Exploring a minibinder interface on a cupin barrel

The starting design was a 72-residue minibinder with three helices, set against the strands and neighbouring loops of a Cupin 2 conserved barrel domain protein from Aminomonas paucivorans.

Target sequence: MEERTVRAWTRAETERREGDPHPRFPGVTLKERADGAVRVLTVRVEPDREIGTHRHEREWEIHQVLEGRGCLETEEGTFPYEPGAGTRIPPRVSHRVAAGPEGLLLLAVFAPQDASA

Starting binder: MSPYEKFAKEVMPTFKNILQELLEESKEKKARGDTTNVHTEEQLKQRYQDFKNGMEDLKKDPEFKEFIEKNQ

Modelled complex:
Amino acid sequence: MEERTVRAWTRAETERREGDPHPRFPGVTLKERADGAVRVLTVRVEPDREIGTHRHEREWEIHQVLEGRGCLETEEGTFPYEPGAGTRIPPRVSHRVAAGPEGLLLLAVFAPQDASA
Amino acid sequence: MSPYEKFAKEVMPTFKNILQELLEESKEKKARGDTTNVHTEEQLKQRYQDFKNGMEDLKKDPEFKEFIEKNQ
């Protein structure tokens, strides 16, 4: 194997790929994909890290696991996360997402953020 | 347009774009010999269909329907 070509990304491409750190949970990165009537994110959780227990008062949260493995923990039970798994979390339901040794990449949708227009 | 239709109209194209980015990243990984989290086109088509089916099921959820109608 040999290095033939330097690969470089524009600053805008780098920002799109990396996302922003979660304000509360270390090792969690949020990348905003849409923020209109519905907020859509990709969420990356580093290996063995977590999105700690929290709840949303006024929005549904919908996940699909895109990469990695882990679980969603709620008072109703623990649900395995593996690629293709999907969940929906009603408002006011406390939940925690834990990543296994491979980490997690999730689609996360928050709806409705505020549907009056 | 119903609140659900507004919801779906924003989510599905955005998700398709996300999946296209994963496919492009997978091609870059393959080119450099990285086999971690490499997605095939067929896997990503399945992810899209699974999520679409999940959204159709969510549409039928009475708690979600009531929430969407109440908070529009």
């Amino acid at each position: 194997m040999e290095e033939r070509t330097v690969r470089a990304w524009t600053r805008a491409e780098t920002e799109r790929r990396e996302g922003d750190p979660h304000p509360r949970f270390p090792g969690v990165t949020l990348k905003e994909r849409a923020d209109g009537a519905v907020r859509v994110l990709t969420v990356r959780v580093e290996p063995d890290r977590e999105i700690g227990t929290h709840r949303h008062e006024r929005e549904w949260e919908i996940h699909q696991v895109l990469e990695g493995r882990g679980c969603l923990e709620t008072e109703e039970g623990t649900f395995p996360y593996e690629p293709g798994a999907g969940t929906r979390i009603p408002p006011r339901v406390s939940h925690r997402v834990a990543a296994g040794p491979e980490g997690l990449l999730l689609l996360a949708v928050f709806a409705p953020q505020d549907a009056s227009a | 347009m119903s609140p659900y239709e507004k919801f779906a109209k924003e989510v599905m194209p955005t998700f398709k774009n996300i999946l296209q980015e994963l496919l492009e990243e997978s091609k870059e990984k393959k080119a450099r010999g990285d086999t971690t989290n490499v997605h095939t086109e067929e896997q990503l088509k399945q992810r899209y269909q699974d999520f679409k089916n999940g959204m159709e099921d969510l549409k039928k959820d009475p708690e979600f329907k009531e929430f969407i109608e109440k908070n529009q």

All structures here were computed, and every effect on binding was judged from a model's assessment of the interface, not from a measurement.

The binder's first helix laid Phe7, Val11 and Phe15 across a nonpolar stretch of the target that included Val38, Val109 and Leu107, while its Glu21 formed a salt bridge with target Arg33. The second helix passed over target Gln64 and Ile62, and the third sat beside target Trp60. Each mutant was made from the best binder so far, the template, and compared with it.

We begin with Arg47Ala, in the second helix. The arginine lay against target Pro83 and Gly84, and its backbone hydrogen-bonded to target Gln64. Predicted binding was essentially unchanged, and the template stayed. Alanine gave up the packing but kept the backbone bond, suggesting that the long side chain was dispensable.

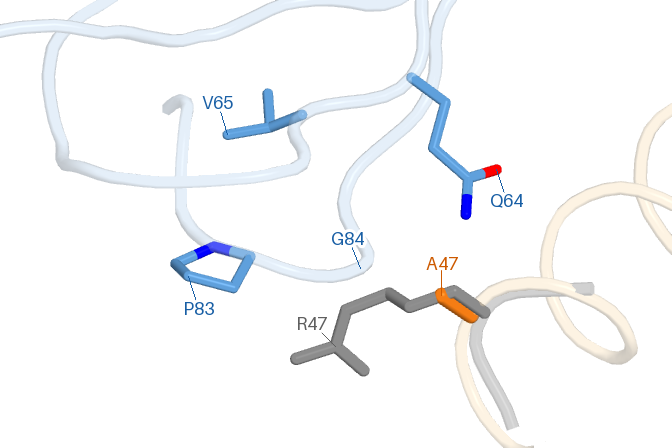
Arg47Ala near target Gln64, Pro83 and Gly84, with the old side chain in gray, the new one in orange and target residues in blue. Here and below, any dashes link polar atoms that lie close in one sampled model; the text counts only contacts that most of the models share.

Phe51Met came with Glu63Asp. The phenylalanine touched target Ile62, Gln64 and Leu107, and the glutamate touched target Trp60. This mutant was predicted to bind about as well as the template and was not kept. Methionine retained Gln64 and Leu107, and aspartate still reached Trp60, so these chemically similar side chains seemed adequate stand-ins.

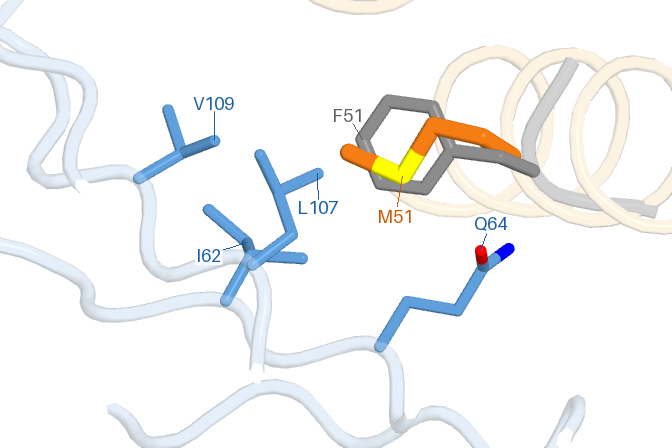
Phe51Met among target Ile62, Gln64, Leu107 and Val109.

Leu58Phe and Phe67Tyr altered a leucine resting on target Trp60, Ile62 and Arg88, and a third-helix ring surrounded by target Arg58, Glu59, Trp60, Pro91, Ala111 and Pro112. Neither a gain nor a loss was predicted, so the template remained. Phenylalanine kept the leucine's partners, while tyrosine packed less widely but hydrogen-bonded to the backbone of target Arg58, perhaps an even trade.

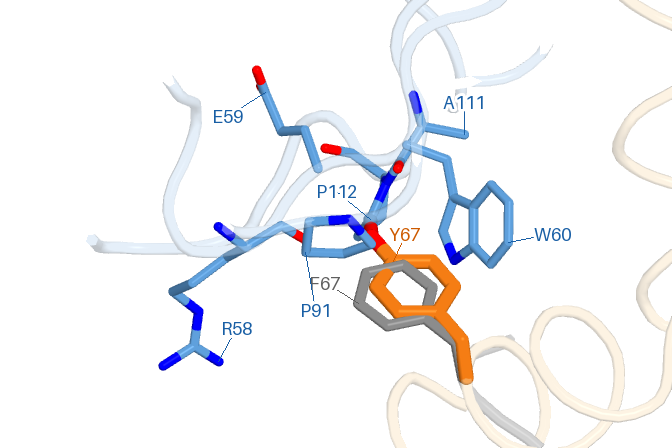
Phe67Tyr beside target Arg58, Trp60, Pro91 and Pro112.

Glu21Leu and Phe51Tyr changed the salt-bridge partner of target Arg33 and the ring lying on target Ile62, Gln64 and Leu107. The result was a predicted loss. Leucine met target Ala12 and Glu15 instead of Arg33, and tyrosine held only Leu107. Either the missing charge pair or a hydroxyl in largely nonpolar surroundings could have been responsible.

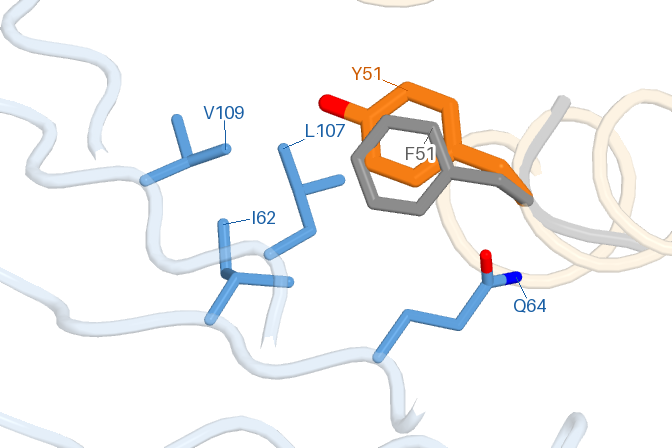
Phe51Tyr with target Ile62, Gln64, Leu107 and Val109.

Leu19Met and Leu58Lys replaced one leucine that grazed target Leu66 and another that sat on target Trp60, Ile62 and Arg88. The mutant was expected to be a weaker binder. Methionine settled onto Leu66, but lysine found no lasting partner. A positive charge probably suited this hydrophobic spot beside an arginine poorly, although it was not tested alone.

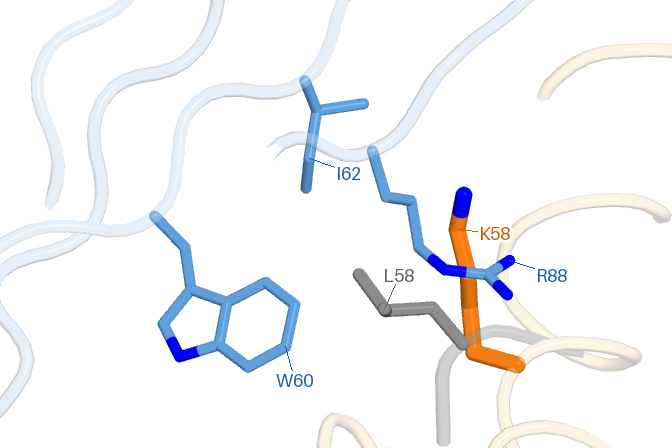
Leu58Lys near target Trp60, Ile62 and Arg88.

In Leu19Val with Glu21Lys, the residues replaced were again those skimming target Leu66 and pairing with target Arg33. This design was predicted to bind more weakly. Valine made no consistent contact, and lysine put a positive charge near Arg33. Turning attraction into repulsion was the likelier cause, though the shorter valine may have contributed.

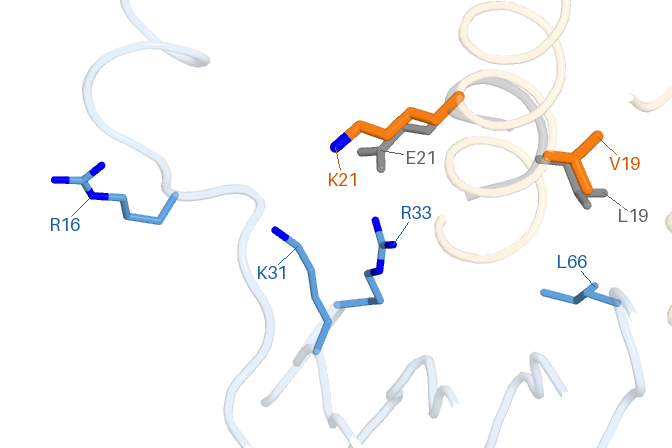
Glu21Lys and Leu19Val with target Arg16, Lys31, Arg33 and Leu66.

At the binder's tail, Asn71Val and Gln72Ser replaced an asparagine that brushed target Pro112 and a glutamine with no regular partner. Predicted binding held level, and neither was adopted. Valine rested more fully on Pro112 while serine stayed free, so a little extra packing at this edge apparently mattered little.

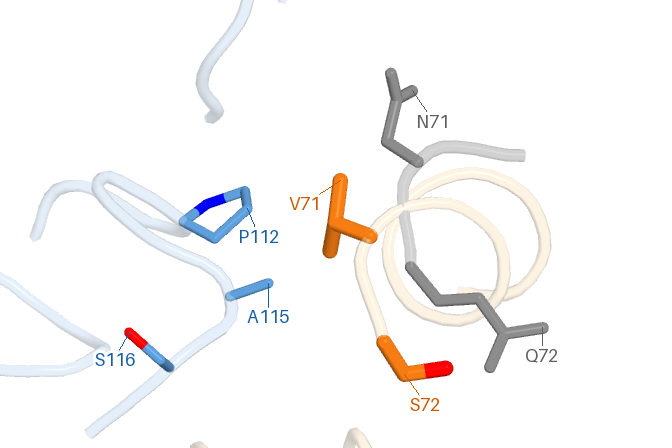
Asn71Val and Gln72Ser near target Pro112, Ala115 and Ser116.

Phe67His, made alone, changed the ring nestled among target Arg58, Glu59, Trp60, Pro91, Ala111 and Pro112. It brought a predicted gain and became the template. Histidine touched less of the target, but stayed on Trp60 and hydrogen-bonded to the backbone of Ala111. A smaller, polar ring may have better suited a site offering both an aromatic face and backbone polar groups.

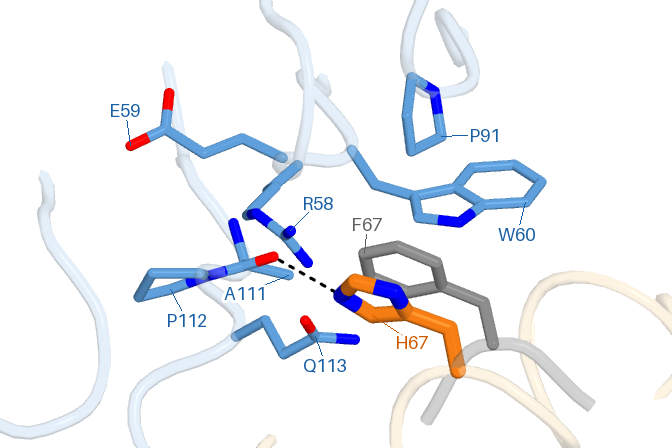
Phe67His among target Arg58, Trp60, Pro91, Ala111 and Pro112.

One helical turn away, Phe64Thr replaced a ring that contacted target Trp60 and Ala111. A large loss was predicted. Threonine only skimmed target Arg88, binder Leu58 came away from target Trp60 and Ile62, and binder His67 lost its hydrogen bond. The phenylalanine seemed to support its neighbours as well as make its own contacts.

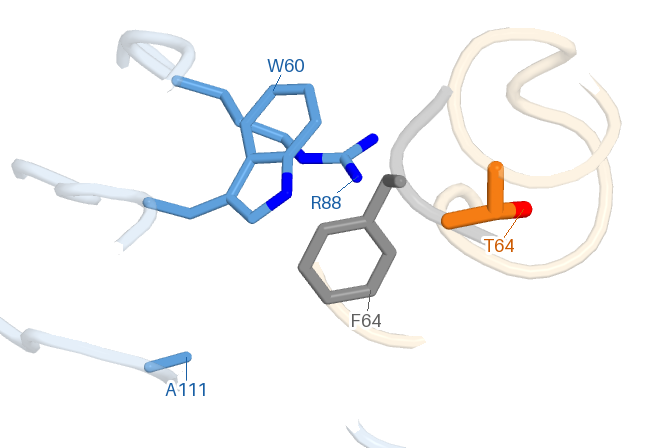
Phe64Thr with target Trp60, Arg88 and Ala111.

Glu21Tyr was combined with Arg47Met. The glutamate paired with target Arg33, while the arginine lay along target Gln64, Pro83 and Gly84. The mutant was predicted to bind much more weakly. Tyrosine touched target Ala12 with no salt bridge, and methionine met target Gln64 and Leu66 without the backbone hydrogen bond to Gln64. Losing polar links on both helices plausibly explained the drop.

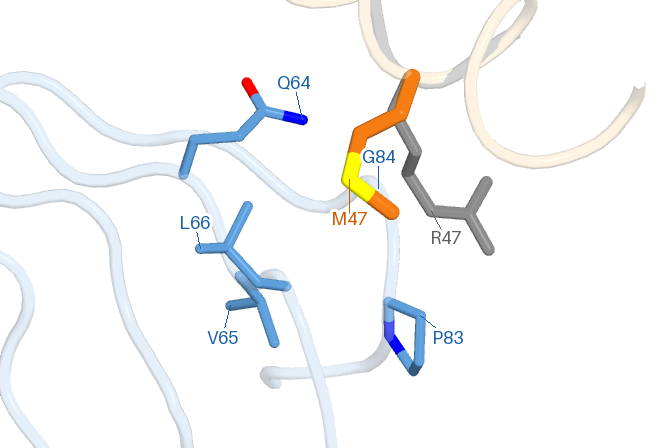
Arg47Met near target Gln64, Leu66, Pro83 and Gly84.

Phe7Leu and Phe64Leu exchanged a ring spanning target Val38, Ile62, Val109 and Ala111, and another on target Trp60 and Ala111. This was expected to be a far weaker binder. Leu7 reached only target Val38 and Leu64 only target Trp60, and binder His67 again lost its bond. Hydrophobic character without the rings' size and shape was apparently insufficient at one or both positions.

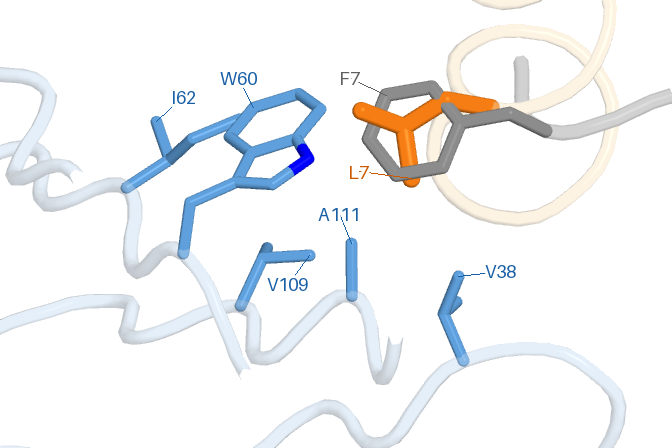
Phe7Leu among target Val38, Ile62, Val109 and Ala111.

Leu22Glu and Phe64Tyr changed the leucine against target Leu66 and the ring against target Trp60 and Ala111. The predicted loss was large. Tyrosine kept the ring's contacts and bonded to the backbone of target Pro112, but binder His67 and Asn71 lost hydrogen bonds to the target's backbone. Glutamate left Leu66 and sat by the similarly charged target Glu67. Repulsion, a disturbed third helix or both could have been at work.

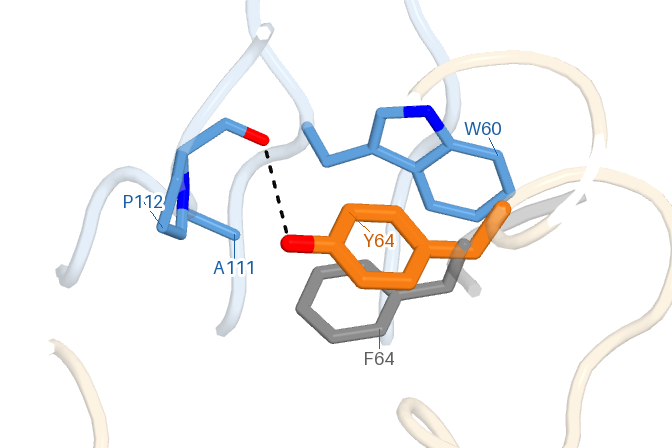
Phe64Tyr beside target Trp60, Ala111 and Pro112.

Phe15Asp was paired with Leu58Phe. The phenylalanine covered target Leu66 and Leu107, and the leucine met target Trp60, Ile62 and Arg88. Predicted binding fell sharply. The binder could not be placed reliably, so there were no new contacts to read. Since Leu58Phe had been tolerated in an earlier pairing, suspicion fell on aspartate, a charge introduced where the target presented leucines.

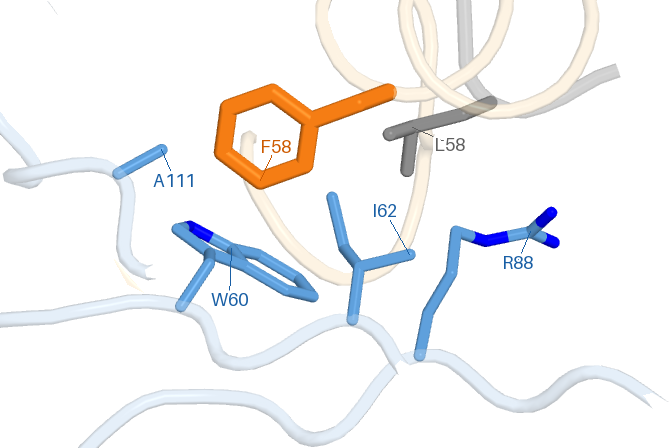
Leu58Phe with target Trp60, Ile62, Arg88 and Ala111.

Arg47Asn and Asp57Glu replaced the arginine along target Gln64, Pro83 and Gly84 and an aspartate just within reach of target Arg88. The mutant was predicted to bind more tightly, and both substitutions entered the template. Asparagine kept the backbone bond to Gln64 and added hydrogen bonds to that residue and the backbone of target Val65, while binder Asp50 came onto Gly84. Glutamate still only grazed Arg88. The new bonds offered a plausible explanation, but neither substitution was tested alone.

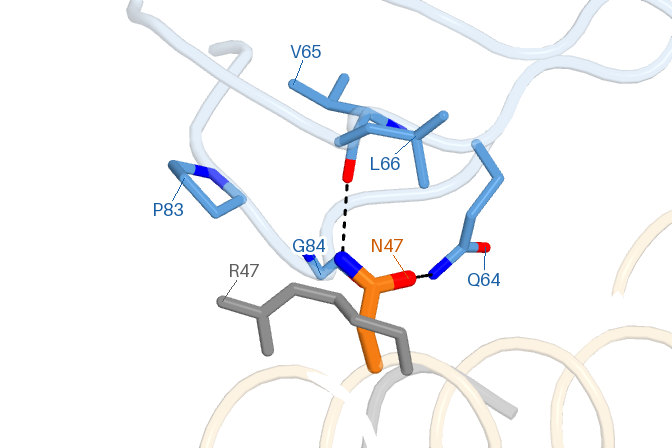
Arg47Asn near target Gln64, Val65, Pro83 and Gly84.

Glu63Lys and Phe64Val changed neighbours that both leaned on target Trp60. A much weaker binder was predicted. Lysine had no persistent contact, valine merely brushed target Arg88, and binder Leu58 also left Trp60. As with threonine at position 64, a short branched side chain probably undermined this cluster, though the charge reversal may have added to the cost.

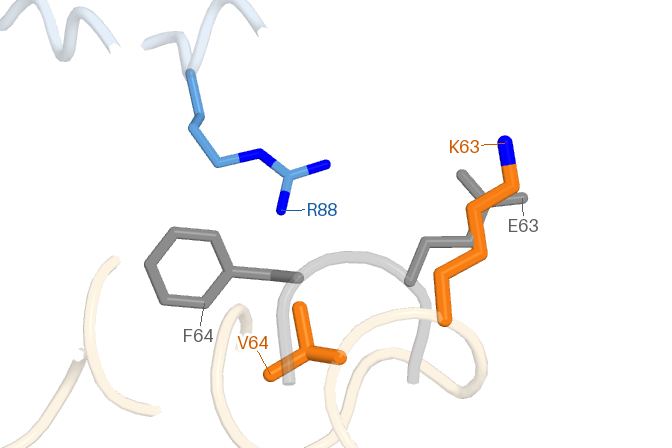
Phe64Val and Glu63Lys near target Arg88, with the old binder overlaid on the new pose.

Phe7Trp came with Asp50Asn. In this template the ring touched target Val38, Val109 and Ala111, and the aspartate touched target Gly84. Together they gave a predicted loss. Tryptophan additionally reached target Ile62, and asparagine hydrogen-bonded to the backbone of Gly84, so the contacts offered no clear explanation.

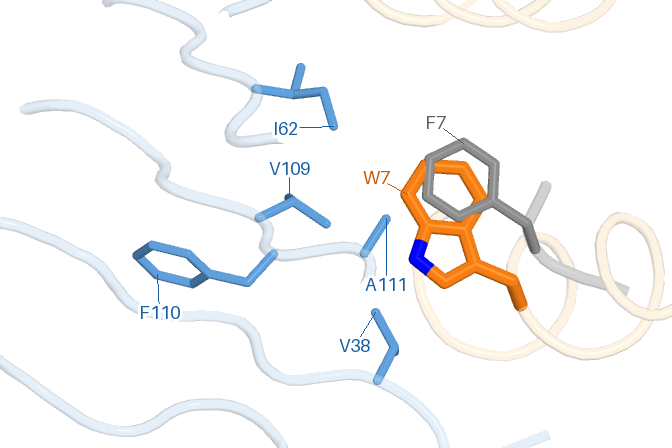
Phe7Trp among target Val38, Ile62, Val109 and Ala111.

Phe7Trp was also made by itself, replacing the same ring on target Val38, Val109 and Ala111. It too was predicted to bind more weakly, so tryptophan alone was enough to cause a loss. It again kept those partners and added target Ile62. The bulkier ring may have fitted awkwardly, but the contacts did not show why.

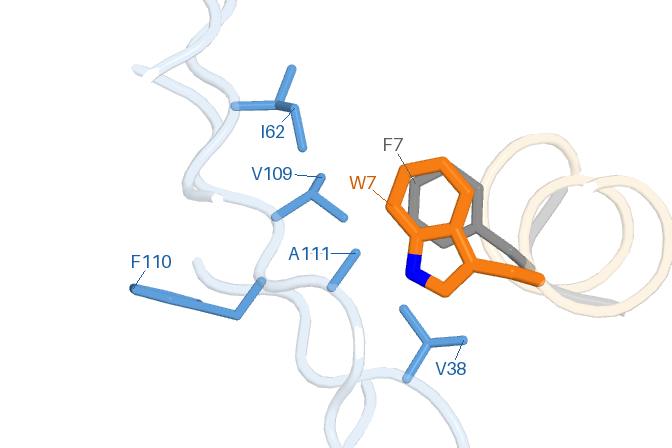
Phe7Trp alone, with target Val38, Ile62, Val109 and Ala111.

Asn47Tyr and Asp50Leu replaced the asparagine bonded to target Gln64 and Val65 and the aspartate beside target Gly84. The outcome was a large predicted loss. Tyrosine kept the backbone bond and spread over target Leu66, Pro83 and Gly84, while leucine stayed on Gly84. Added packing seemingly could not replace asparagine's side-chain hydrogen bonds, although leucine's share was unknown.

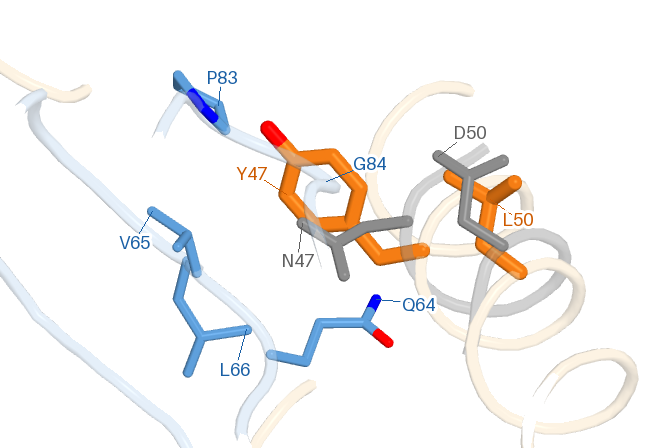
Asn47Tyr and Asp50Leu near target Gln64, Val65, Leu66, Pro83 and Gly84.

Phe7Ala and Asn37Ala changed the ring on target Val38, Val109 and Ala111 and a loop residue against target Glu67. This mutant was expected to be a much weaker binder. Of those partners, the alanine at position 7 retained only Val38, and the one at 37 scarcely reached Glu67. An underfilled hydrophobic patch was the likely reason, echoing the mutant containing Phe7Leu, though both carried a second substitution.

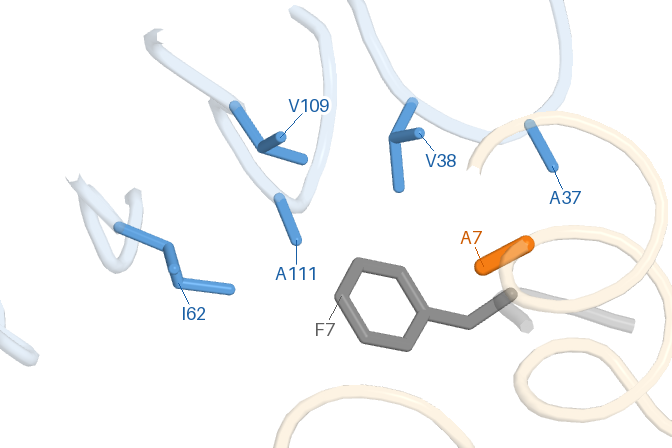
Phe7Ala with target Val38, Ile62, Val109 and Ala111.

The best design overall therefore carried Arg47Asn, Asp57Glu and Phe67His. Its interface was modelled with confidence, and it was predicted to bind much more tightly than the starting design.

Final binder: MSPYEKFAKEVMPTFKNILQELLEESKEKKARGDTTNVHTEEQLKQNYQDFKNGMEELKKDPEFKEHIEKNQ

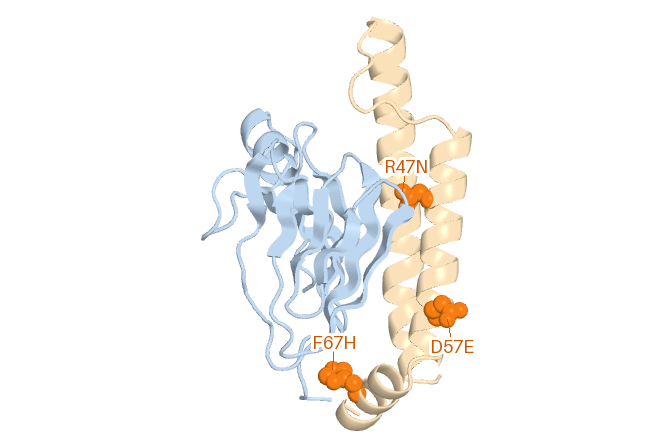
The whole final complex, with the target in pale blue, the binder in pale orange and the side chains that differ from the start as orange spheres.

What, then, did this target want? The predictions favored well-fitted hydrophobic side chains on the binder: Phe7 over target Val38, Val109 and Ala111, Phe15 over target Leu66 and Leu107, and Leu58 and Phe64 around target Trp60. Position 51 accepted phenylalanine or methionine. At position 67 they preferred histidine to phenylalanine, though in the final model it rested on target Trp60 and Pro112 without its earlier hydrogen bond. They also favored designs with matched polar partners, namely binder Glu21 opposite target Arg33 and a compact Asn47 bonding to target Gln64 and Val65.

The clearest things to avoid, each tested alone, were tryptophan at binder position 7 and threonine at 64. With less certainty about individual causes, the paired predictions also argued against shrinking either of those rings, putting charges at hydrophobic positions 15, 22 and 58, removing the negative charge at 21, and trading the hydrogen bonds at 47 for bulk.